Client: The target is a PaaI family thioesterase from Acidobacteriota.

Target sequence: MSDQATAGGSTLFQRMMQRRPPVGDLIGFEVTEAGDGHTVVALQAGAQHFNPMGTLHGGILCDIADAAMGIAFASTLGPGESFTTVELKINFLRPVRQAQLRAEGRVVQRGRTIGYVECGITDDNGKLIAKSNSTCLVLRGEQAAGR

Starting minibinder sequence: MALAEAKVQLSKNIILIAEIYRTEDGRFMLLVYRQIFDDDGDSRPVYLANAVLDTFDEAIARMKEVFAAQLEKYGVDASEVIFKDLRGLQ

Co-folded model of the target and the binder:
């Protein structure tokens, strides 16, 4: 009889926070808050993040929004649970050059299987740079294996 | 293996913890979190920092900044922090 008493009991969130994801290292973002369905990701945007026009690549904004929302959602999961993002939308509202960016992800709804998460990205003057949302699917059992 | 650890009780059910690790590329990863215990004895972390810094001293400085803010918030004296430099035990 397979027993669900896995002694580890670690959550995906704990493992994610203890093993910084490679994309975070490449982009250079930091996590300044994470837990209870809420995450803040900070990035000092600079020339290494620019497109040829000299403004911040939209992909960087997408990456930090996805990280903020994904970590926030992971913080609501229990042992044996994982997730995948099945839809992500982002609106780019202002161009950015050099700025301290703050991406704030919040879980709006966490059902048994479906989660909805929002993220706003602001600069150090409080201007809204981008707004995003995502839909997350909770995975369990075989679907969560190795995640 | 942690290179350094700091701990302090912030309240009855909250412990503030910092850990510094060496990354494979020779930099230093700092984690700072509140470990929050509920009435059933279960606990969960709320992270206040997950950052990679170029030097050990920079990681320590950032840890102190985060700790100072939390100590002020909870009215806890810095003398209650237990810090361990674990580099000599490797």
């Amino acid at each position: 009889m397979s027993d669900q008493a896995t002694a580890g009991g670690s959550t995906l969130f704990q493992r994610m926070m203890q093993r910084r994801p490679p994309v975070g290292d490449l982009i250079g973002f930091e996590v300044t808050e994470a837990g209870d369905g809420h995450t803040v990701v900070a990035l000092q945007a600079g020339a290494q993040h620019f497109n040829p026009m000299g403004t911040l690549h939209g992909g960087i904004l997408c990456d930090i929004a996805d990280a903020a929302m994904g970590i926030a959602f992971a913080s609501t999961l229990g042992p044996g649970e994982s997730f995948t993002t099945v839809e992500l939308k982002i609106n780019f509202l202002r161009p950015v050059r050099q700025a301290q960016l703050r991406a704030e992800g919040r879980v709006v709804q966490r059902g048994r299987t479906i989660g909805y998460v929002e993220c706003g990205i602001t600069d150090d003057n409080g201007k809204l740079i981008a707004k995003s949302n995502s839909t997350c699917l909770v995975l369990r059992g075989e679907q969560a294996a190795g995640r | 293996m942690a290179l350094a650890e700091a701990k302090v009780q912030l309240s009855k059910n909250i412990i503030l913890i910092a850990e510094i690790y060496r990354t494979e590329d020779g930099r230093f990863m700092l984690l700072v979190y509140r470990q929050i215990f509920d009435d059933d004895g279960d606990s969960r972390p709320v992270y206040l920092a997950n950052a990679v810094l170029d030097t050990f001293d920079e990681a320590i400085a950032r840890m102190k900044e985060v700790f100072a803010a939390q100590l002020e918030k909870y009215g806890v004296d810095a003398s209650e922090v237990i810090f361990k430099d674990l580099r000599g035990l490797q």

Consultant: All the structures and binding outcomes we discuss are computed predictions rather than measurements.

Client: The binder's Ala51 sits in a loop against target Glu30. What does A51P do?

Consultant: It is predicted to be tolerated, and the parent sequence stays as it is. The binder repositions, with proline just brushing target Arg20. Binder Tyr33 reaches target Gln4, while binder Asn50 and Val52 let go of target Val31 and Arg20, respectively. These changes may roughly cancel.

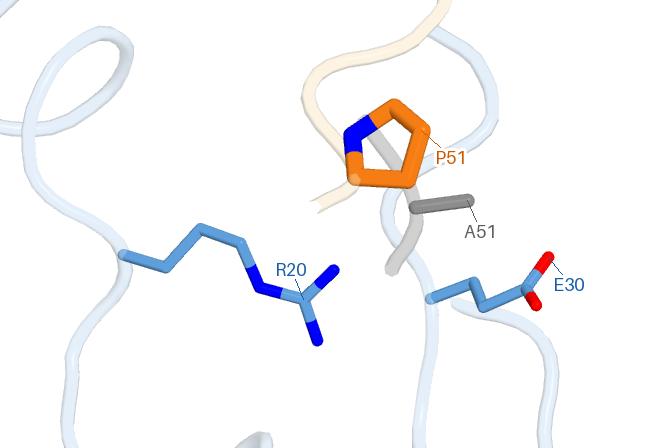
A51P near target Arg20 and Glu30, with the old side chain gray, the new one orange and target residues blue. Dashes in these pictures mark polar contacts in a single prediction; a bond that most other predictions lack is treated as absent in the text.

Client: Ala49, on the binder's fourth strand, grazes target Val31 and Thr32. What about A49G?

Consultant: That is a large predicted loss, with no reliable placement of the binder. Such light contacts don't explain an effect this big.

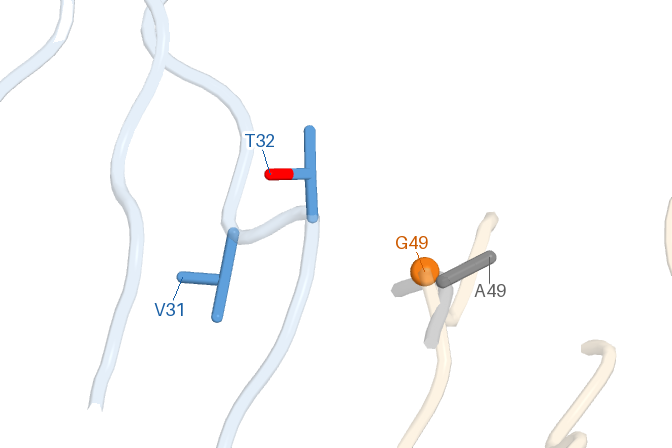
A49G beside target Val31 and Thr32.

Client: And A51G, at the loop alanine that meets target Glu30?

Consultant: It is predicted to be very damaging, leaving the binding arrangement uncertain. Since proline is accepted here, the loop may need a residue that restricts backbone motion, which glycine does poorly.

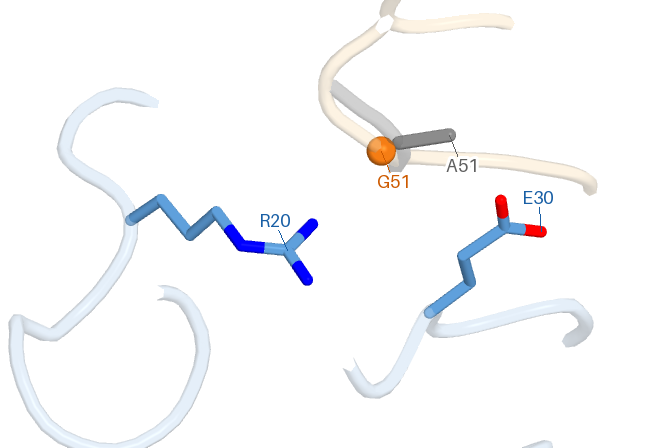
A51G overlaid on the parent's pose, with target Arg20 and Glu30.

Client: Binder Tyr47, on the fourth strand, rests against target Phe13 and Met17 and shares a backbone hydrogen bond with target Ala34. How does Y47W fare?

Consultant: This mutant is predicted to bind far more weakly, and no convincing complex emerges. Tryptophan's larger ring system may fit poorly between the target's helix and strand.

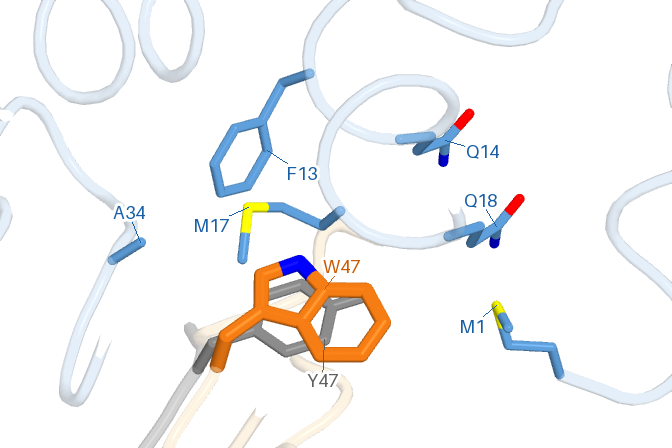
Y47W with target Phe13, Gln14, Met17, Gln18 and Ala34.

Client: Suppose R44K and A49L come together. On the binder's fourth strand, Arg44 forms a salt bridge with target Asp36, and Ala49 skims target Val31 and Thr32.

Consultant: Predicted binding is about unchanged, so neither is adopted. Lysine keeps the salt bridge, as its positive charge allows, and leucine only skims target Glu30, Val31 and Thr32. Binder Pro45 loses its contact with target Phe13. The extra bulk at 49 seems to find little to grip.

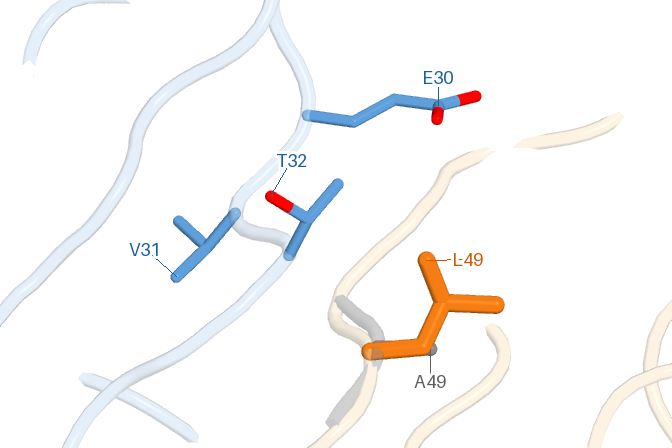
A49L near target Glu30, Val31 and Thr32.

Client: What about V46Y with A51P? Binder Val46, on the same strand, hardly reaches target Ala34, Gly35 and Asp36, while Ala51 meets target Glu30.

Consultant: The pair is predicted to strengthen binding, and this mutant becomes the parent sequence. Tyr46 lies over target Glu33, Ala34 and Gly35 and hydrogen bonds to target Glu33 and His38. Pro51 only grazes target Glu30, and binder Asn50 loses its hold on target Val31. Because A51P alone is neutral, tyrosine probably supplies the gain, covering surface that valine is too short to reach.

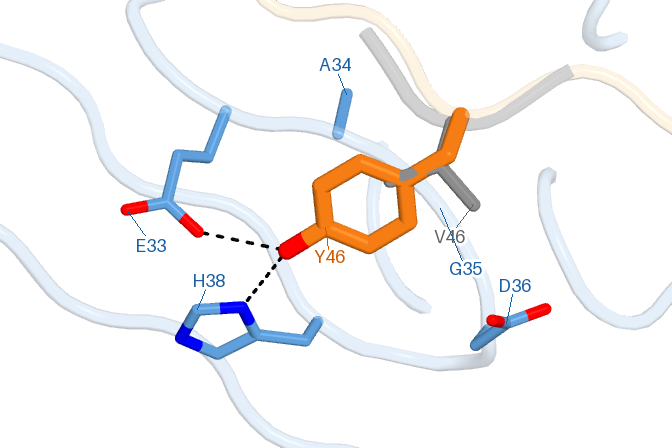
V46Y with target Glu33, Ala34, Gly35, Asp36 and His38.

Client: Now take R44Y with Y46N, replacing the binder's salt bridge to target Asp36 and its ring over target Glu33 through Gly35.

Consultant: Together they are predicted to be severely damaging, and the binder has no dependable position. Losing the charge at 44, the broad ring at 46, or both could be responsible; this mutant cannot separate them.

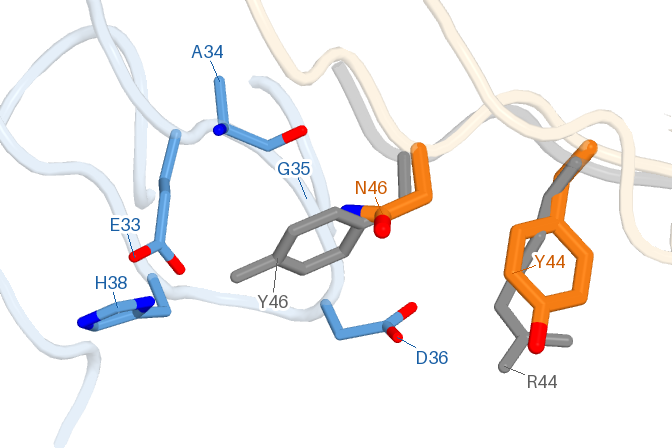
Y46N and R44Y overlaid on the parent's pose, with target Glu33 through Asp36 and His38.

Client: Met29, on the binder's third strand, leans on target Arg20. What happens with M29H?

Consultant: It brings a predicted gain and joins the parent sequence. Histidine sits against target Gln18 and hydrogen bonds to its backbone, while binder Tyr46 also reaches target Asp36. A flat, rigid ring may settle against the end of this target helix better than flexible methionine does.

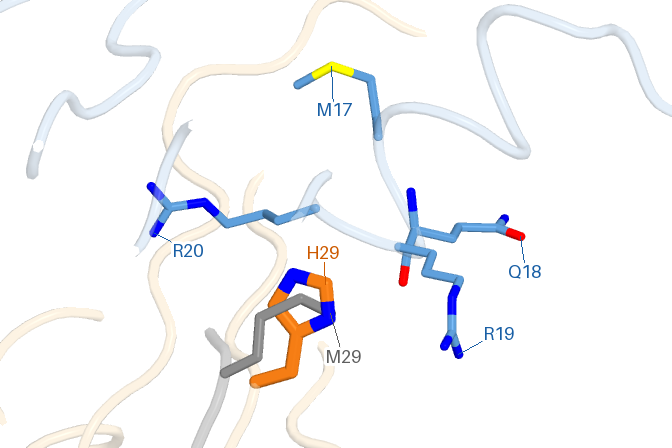
M29H near target Met17, Gln18, Arg19 and Arg20.

Client: Binder Tyr46 now covers target Glu33 through Asp36 and hydrogen bonds to target Glu33 and His38. What does Y46F change?

Consultant: It is predicted to be tolerated, though the parent sequence keeps tyrosine. Phenylalanine still covers target Glu33, Ala34 and Gly35, without the hydrogen bonds. That suggests the ring matters more than the hydroxyl. Glycine has no side chain, so a ring can lie close to the target backbone there.

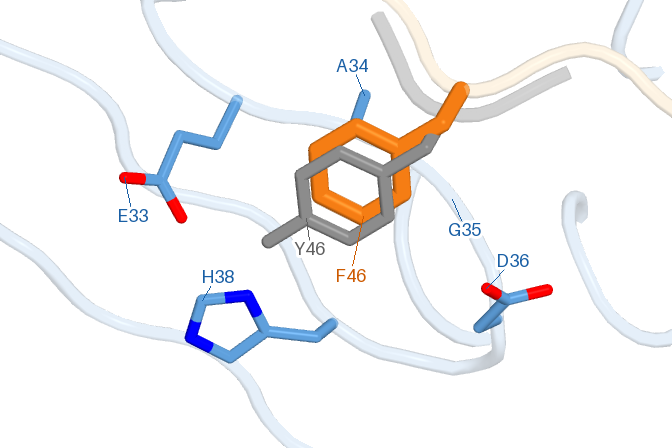
Y46F with target Glu33 through Asp36 and His38.

Client: How does Y47W do in this parent sequence, where binder Tyr47 still meets target Phe13, Met17 and Ala34?

Consultant: It is again predicted to bind much worse. Tryptophan keeps those contacts and the backbone hydrogen bond, and adds target Gln18. However, binder Tyr46 loses target Asp36, and binder Asn50 no longer nestles against target Met17. The larger ring may gain its contacts at its neighbours' expense.

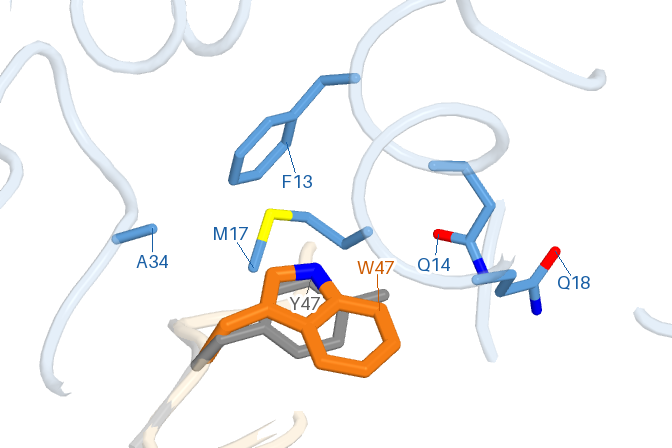
Y47W among target Phe13, Gln14, Met17, Gln18 and Ala34.

Client: Leu31, on the binder's third strand, touches target Gln18. What about L31Y?

Consultant: That substitution is predicted to weaken binding. Tyrosine still touches target Gln18, but binder His29 loses its hydrogen bond to that residue's backbone. The bulkier side chain may disturb how the two binder residues share this spot.

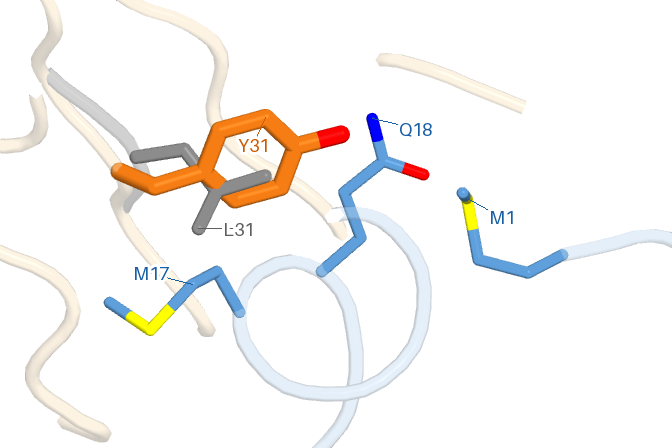
L31Y with target Met1, Met17 and Gln18.

Client: Consider Y46V with A49S. Binder Tyr46 spans target Glu33 through Asp36 and bonds to target His38, while Ala49 grazes target Val31.

Consultant: The mutant is predicted to bind more weakly. Valine reaches only target Gly35 and makes neither of tyrosine's hydrogen bonds, while serine grazes target Val31 as before. Lost ring coverage is the likelier cause, although serine may contribute.

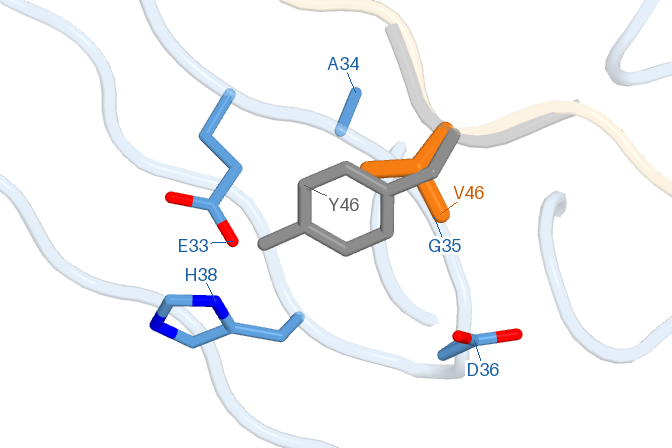
Y46V beside target Glu33 through Asp36 and His38.

Client: Binder His29 rests on target Gln18 and hydrogen bonds to its backbone. What comes of H29F?

Consultant: It is predicted to be advantageous and is carried into the parent sequence. Phenylalanine gives up the hydrogen bond but spans target Gln18, Arg20 and Pro22. Binder Tyr21 now meets target Arg20 and binder Val52 meets target Pro22, although binder Tyr46 slips off target Asp36. A nonpolar ring probably suits the proline and the hydrocarbon parts of the glutamine and arginine side chains.

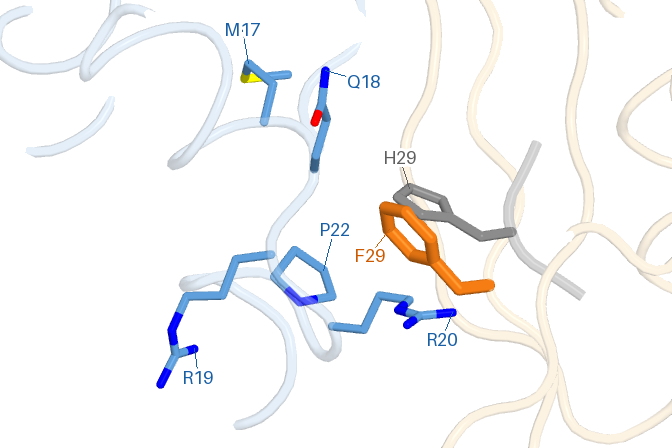
H29F with target Met17 through Arg20 and Pro22.

Client: With binder Ala49 still only brushing target Val31, what does A49G do now?

Consultant: This time the prediction is essentially neutral, and alanine stays. Glycine lightly touches target Val31 and Thr32. The improved interface may absorb a change that the starting design cannot, so a substitution's effect can depend on the sequence around it.

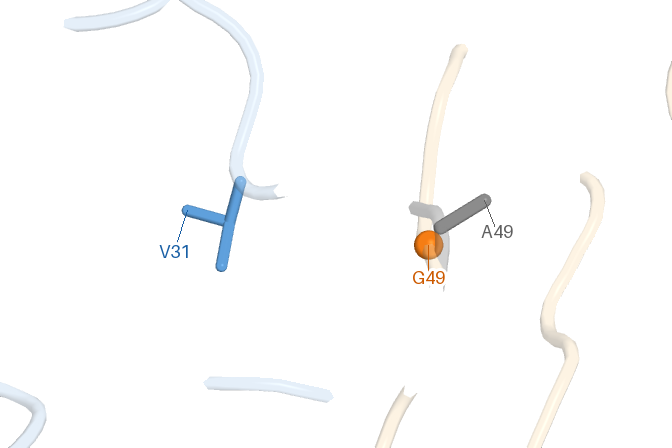
A49G next to target Val31.

Client: Pro45, on the binder's fourth strand, makes only faint contact with target Phe13, Gln14 and Ala34. How about P45F?

Consultant: That is a predicted loss. Phenylalanine lies against target Gln4 and Gln14, and binder Tyr33 and Tyr47 also engage target Gln4. The added contacts don't explain the decline. Proline's backbone constraint may be worth more than a grip near the target's N-terminus.

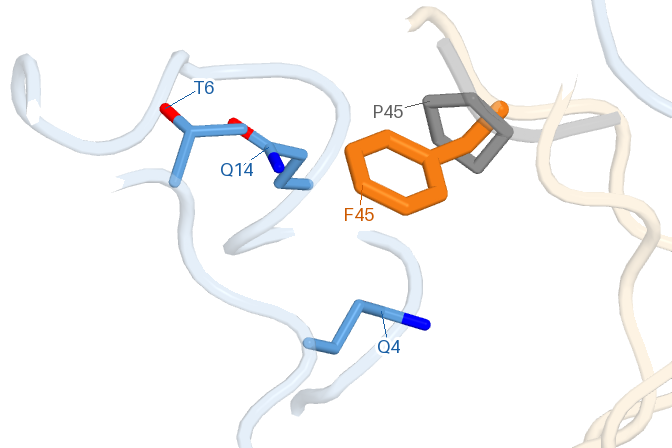
P45F near target Gln4, Thr6 and Gln14.

Client: Arg62, in the binder's helix, forms a salt bridge with target Glu30. What does R62M do?

Consultant: It is predicted to weaken binding sharply. Uncharged methionine finds no lasting target contact. The binder also loses its Arg27 salt bridge to target Asp25, its Tyr21 contact with target Arg20 and its Phe29 contact with target Pro22, though its Val52 picks up target Arg20. The charge pair at 62 may anchor this whole side of the interface.

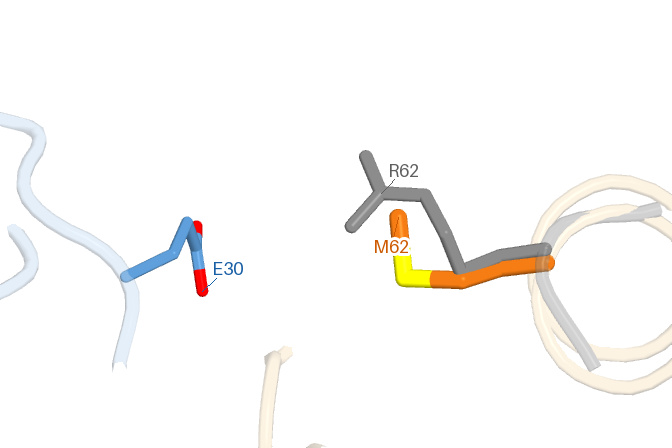
R62M opposite target Glu30.

Client: Leu48, on the binder's fourth strand, is in slight contact with target Val31 and Thr32. And L48F?

Consultant: This mutant is predicted to bind far worse. The binder moves, and phenylalanine merely grazes target Thr32 and Glu33. Binder Leu31 and Tyr46 pick up target Met17 and Asp36, respectively, but binder Asn50 loses its hydrogen bond to the target Met17 backbone. Binder Tyr21 and Phe29 also part from target Arg20 and Pro22. The ring may be too bulky to let the strand sit as before.

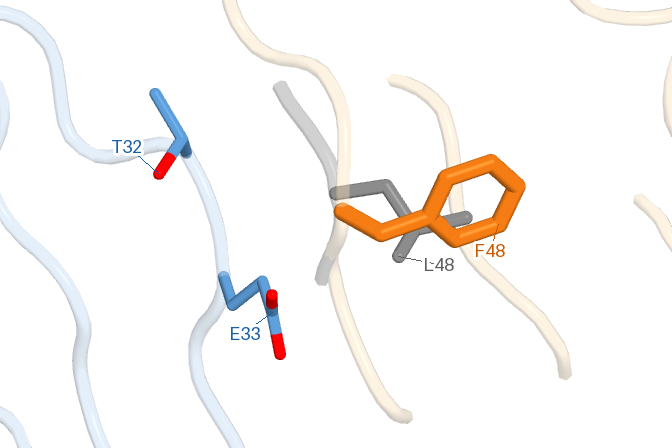
L48F beside target Thr32 and Glu33.

Client: Binder Tyr47 lies against target Phe13 and Met17, with hydrogen bonds to target Gln18 and the Ala34 backbone. What about Y47H?

Consultant: The result is a large predicted loss. The binder settles differently, with histidine touching target Met17, Val31 and Ala34. It keeps the backbone bond to Ala34 and bonds to the Val31 backbone, but leaves Phe13 and Gln18. Binder Pro45 takes up target Phe13, while binder Arg27, Phe29 and Asn50 lose contacts with target Asp25, Pro22 and Met17, respectively. Histidine seems too small and polar here, and tryptophan too large.

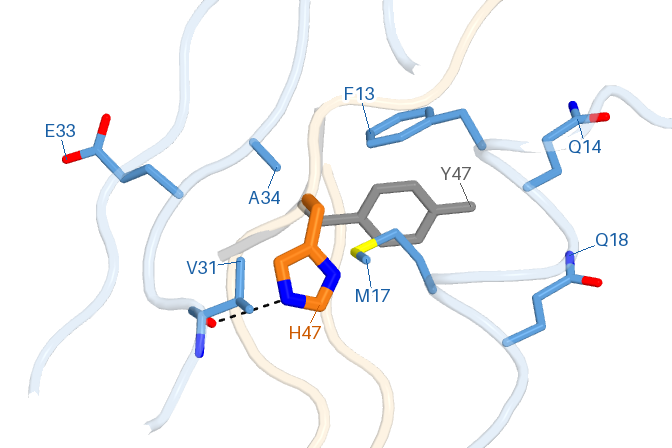
Y47H with target Phe13, Gln14, Met17, Gln18, Val31, Glu33 and Ala34.

Client: Which design comes out best overall?

Consultant: The one carrying M29F, V46Y and A51P. It is predicted to bind far more tightly than the starting design, with a confidently modelled interface.

Its sequence is: MALAEAKVQLSKNIILIAEIYRTEDGRFFLLVYRQIFDDDGDSRPYYLANPVLDTFDEAIARMKEVFAAQLEKYGVDASEVIFKDLRGLQ

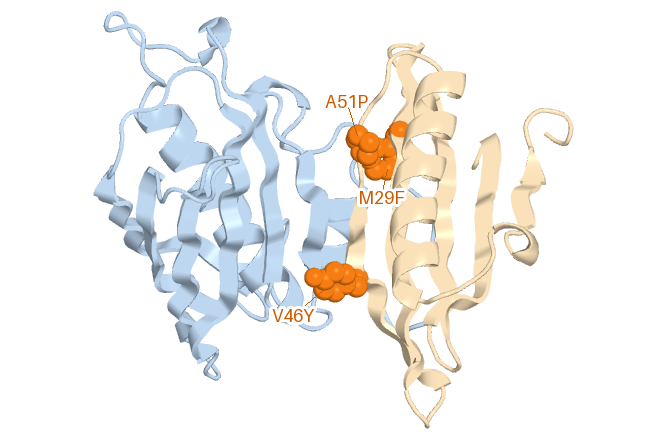
The whole final complex, with the target pale blue, the binder pale orange and side chains that differ from the start as orange spheres.

Client: So what does this target want from a binder?

Consultant: The predictions favor aromatic rings at binder positions 29, 46 and 47. Phenylalanine at 29 covers target Gln18, Arg20 and Pro22, and either tyrosine or phenylalanine at 46 covers target Glu33 through Gly35. Position 47 is more selective, preferring tyrosine against target Phe13 and Met17, with its backbone bonded to target Ala34. Nearby, binder Asn50 holds target Met17, Tyr21 meets target Arg20, and Val52 rests on target Pro21 and Pro22.

They also favor positive charges facing the target's acidic residues: binder Arg62 for Glu30, and arginine or lysine at 44 for Asp36. Binder Arg27 pairs with target Asp25 too, though no mutant tests it directly.

In the binder, the predictions argue against removing the charge at 62, resizing the ring at 47, shrinking 46, or putting aromatic bulk at 31, 45 or 48. They disfavor glycine at 51, and accept it at 49 only in the improved sequence.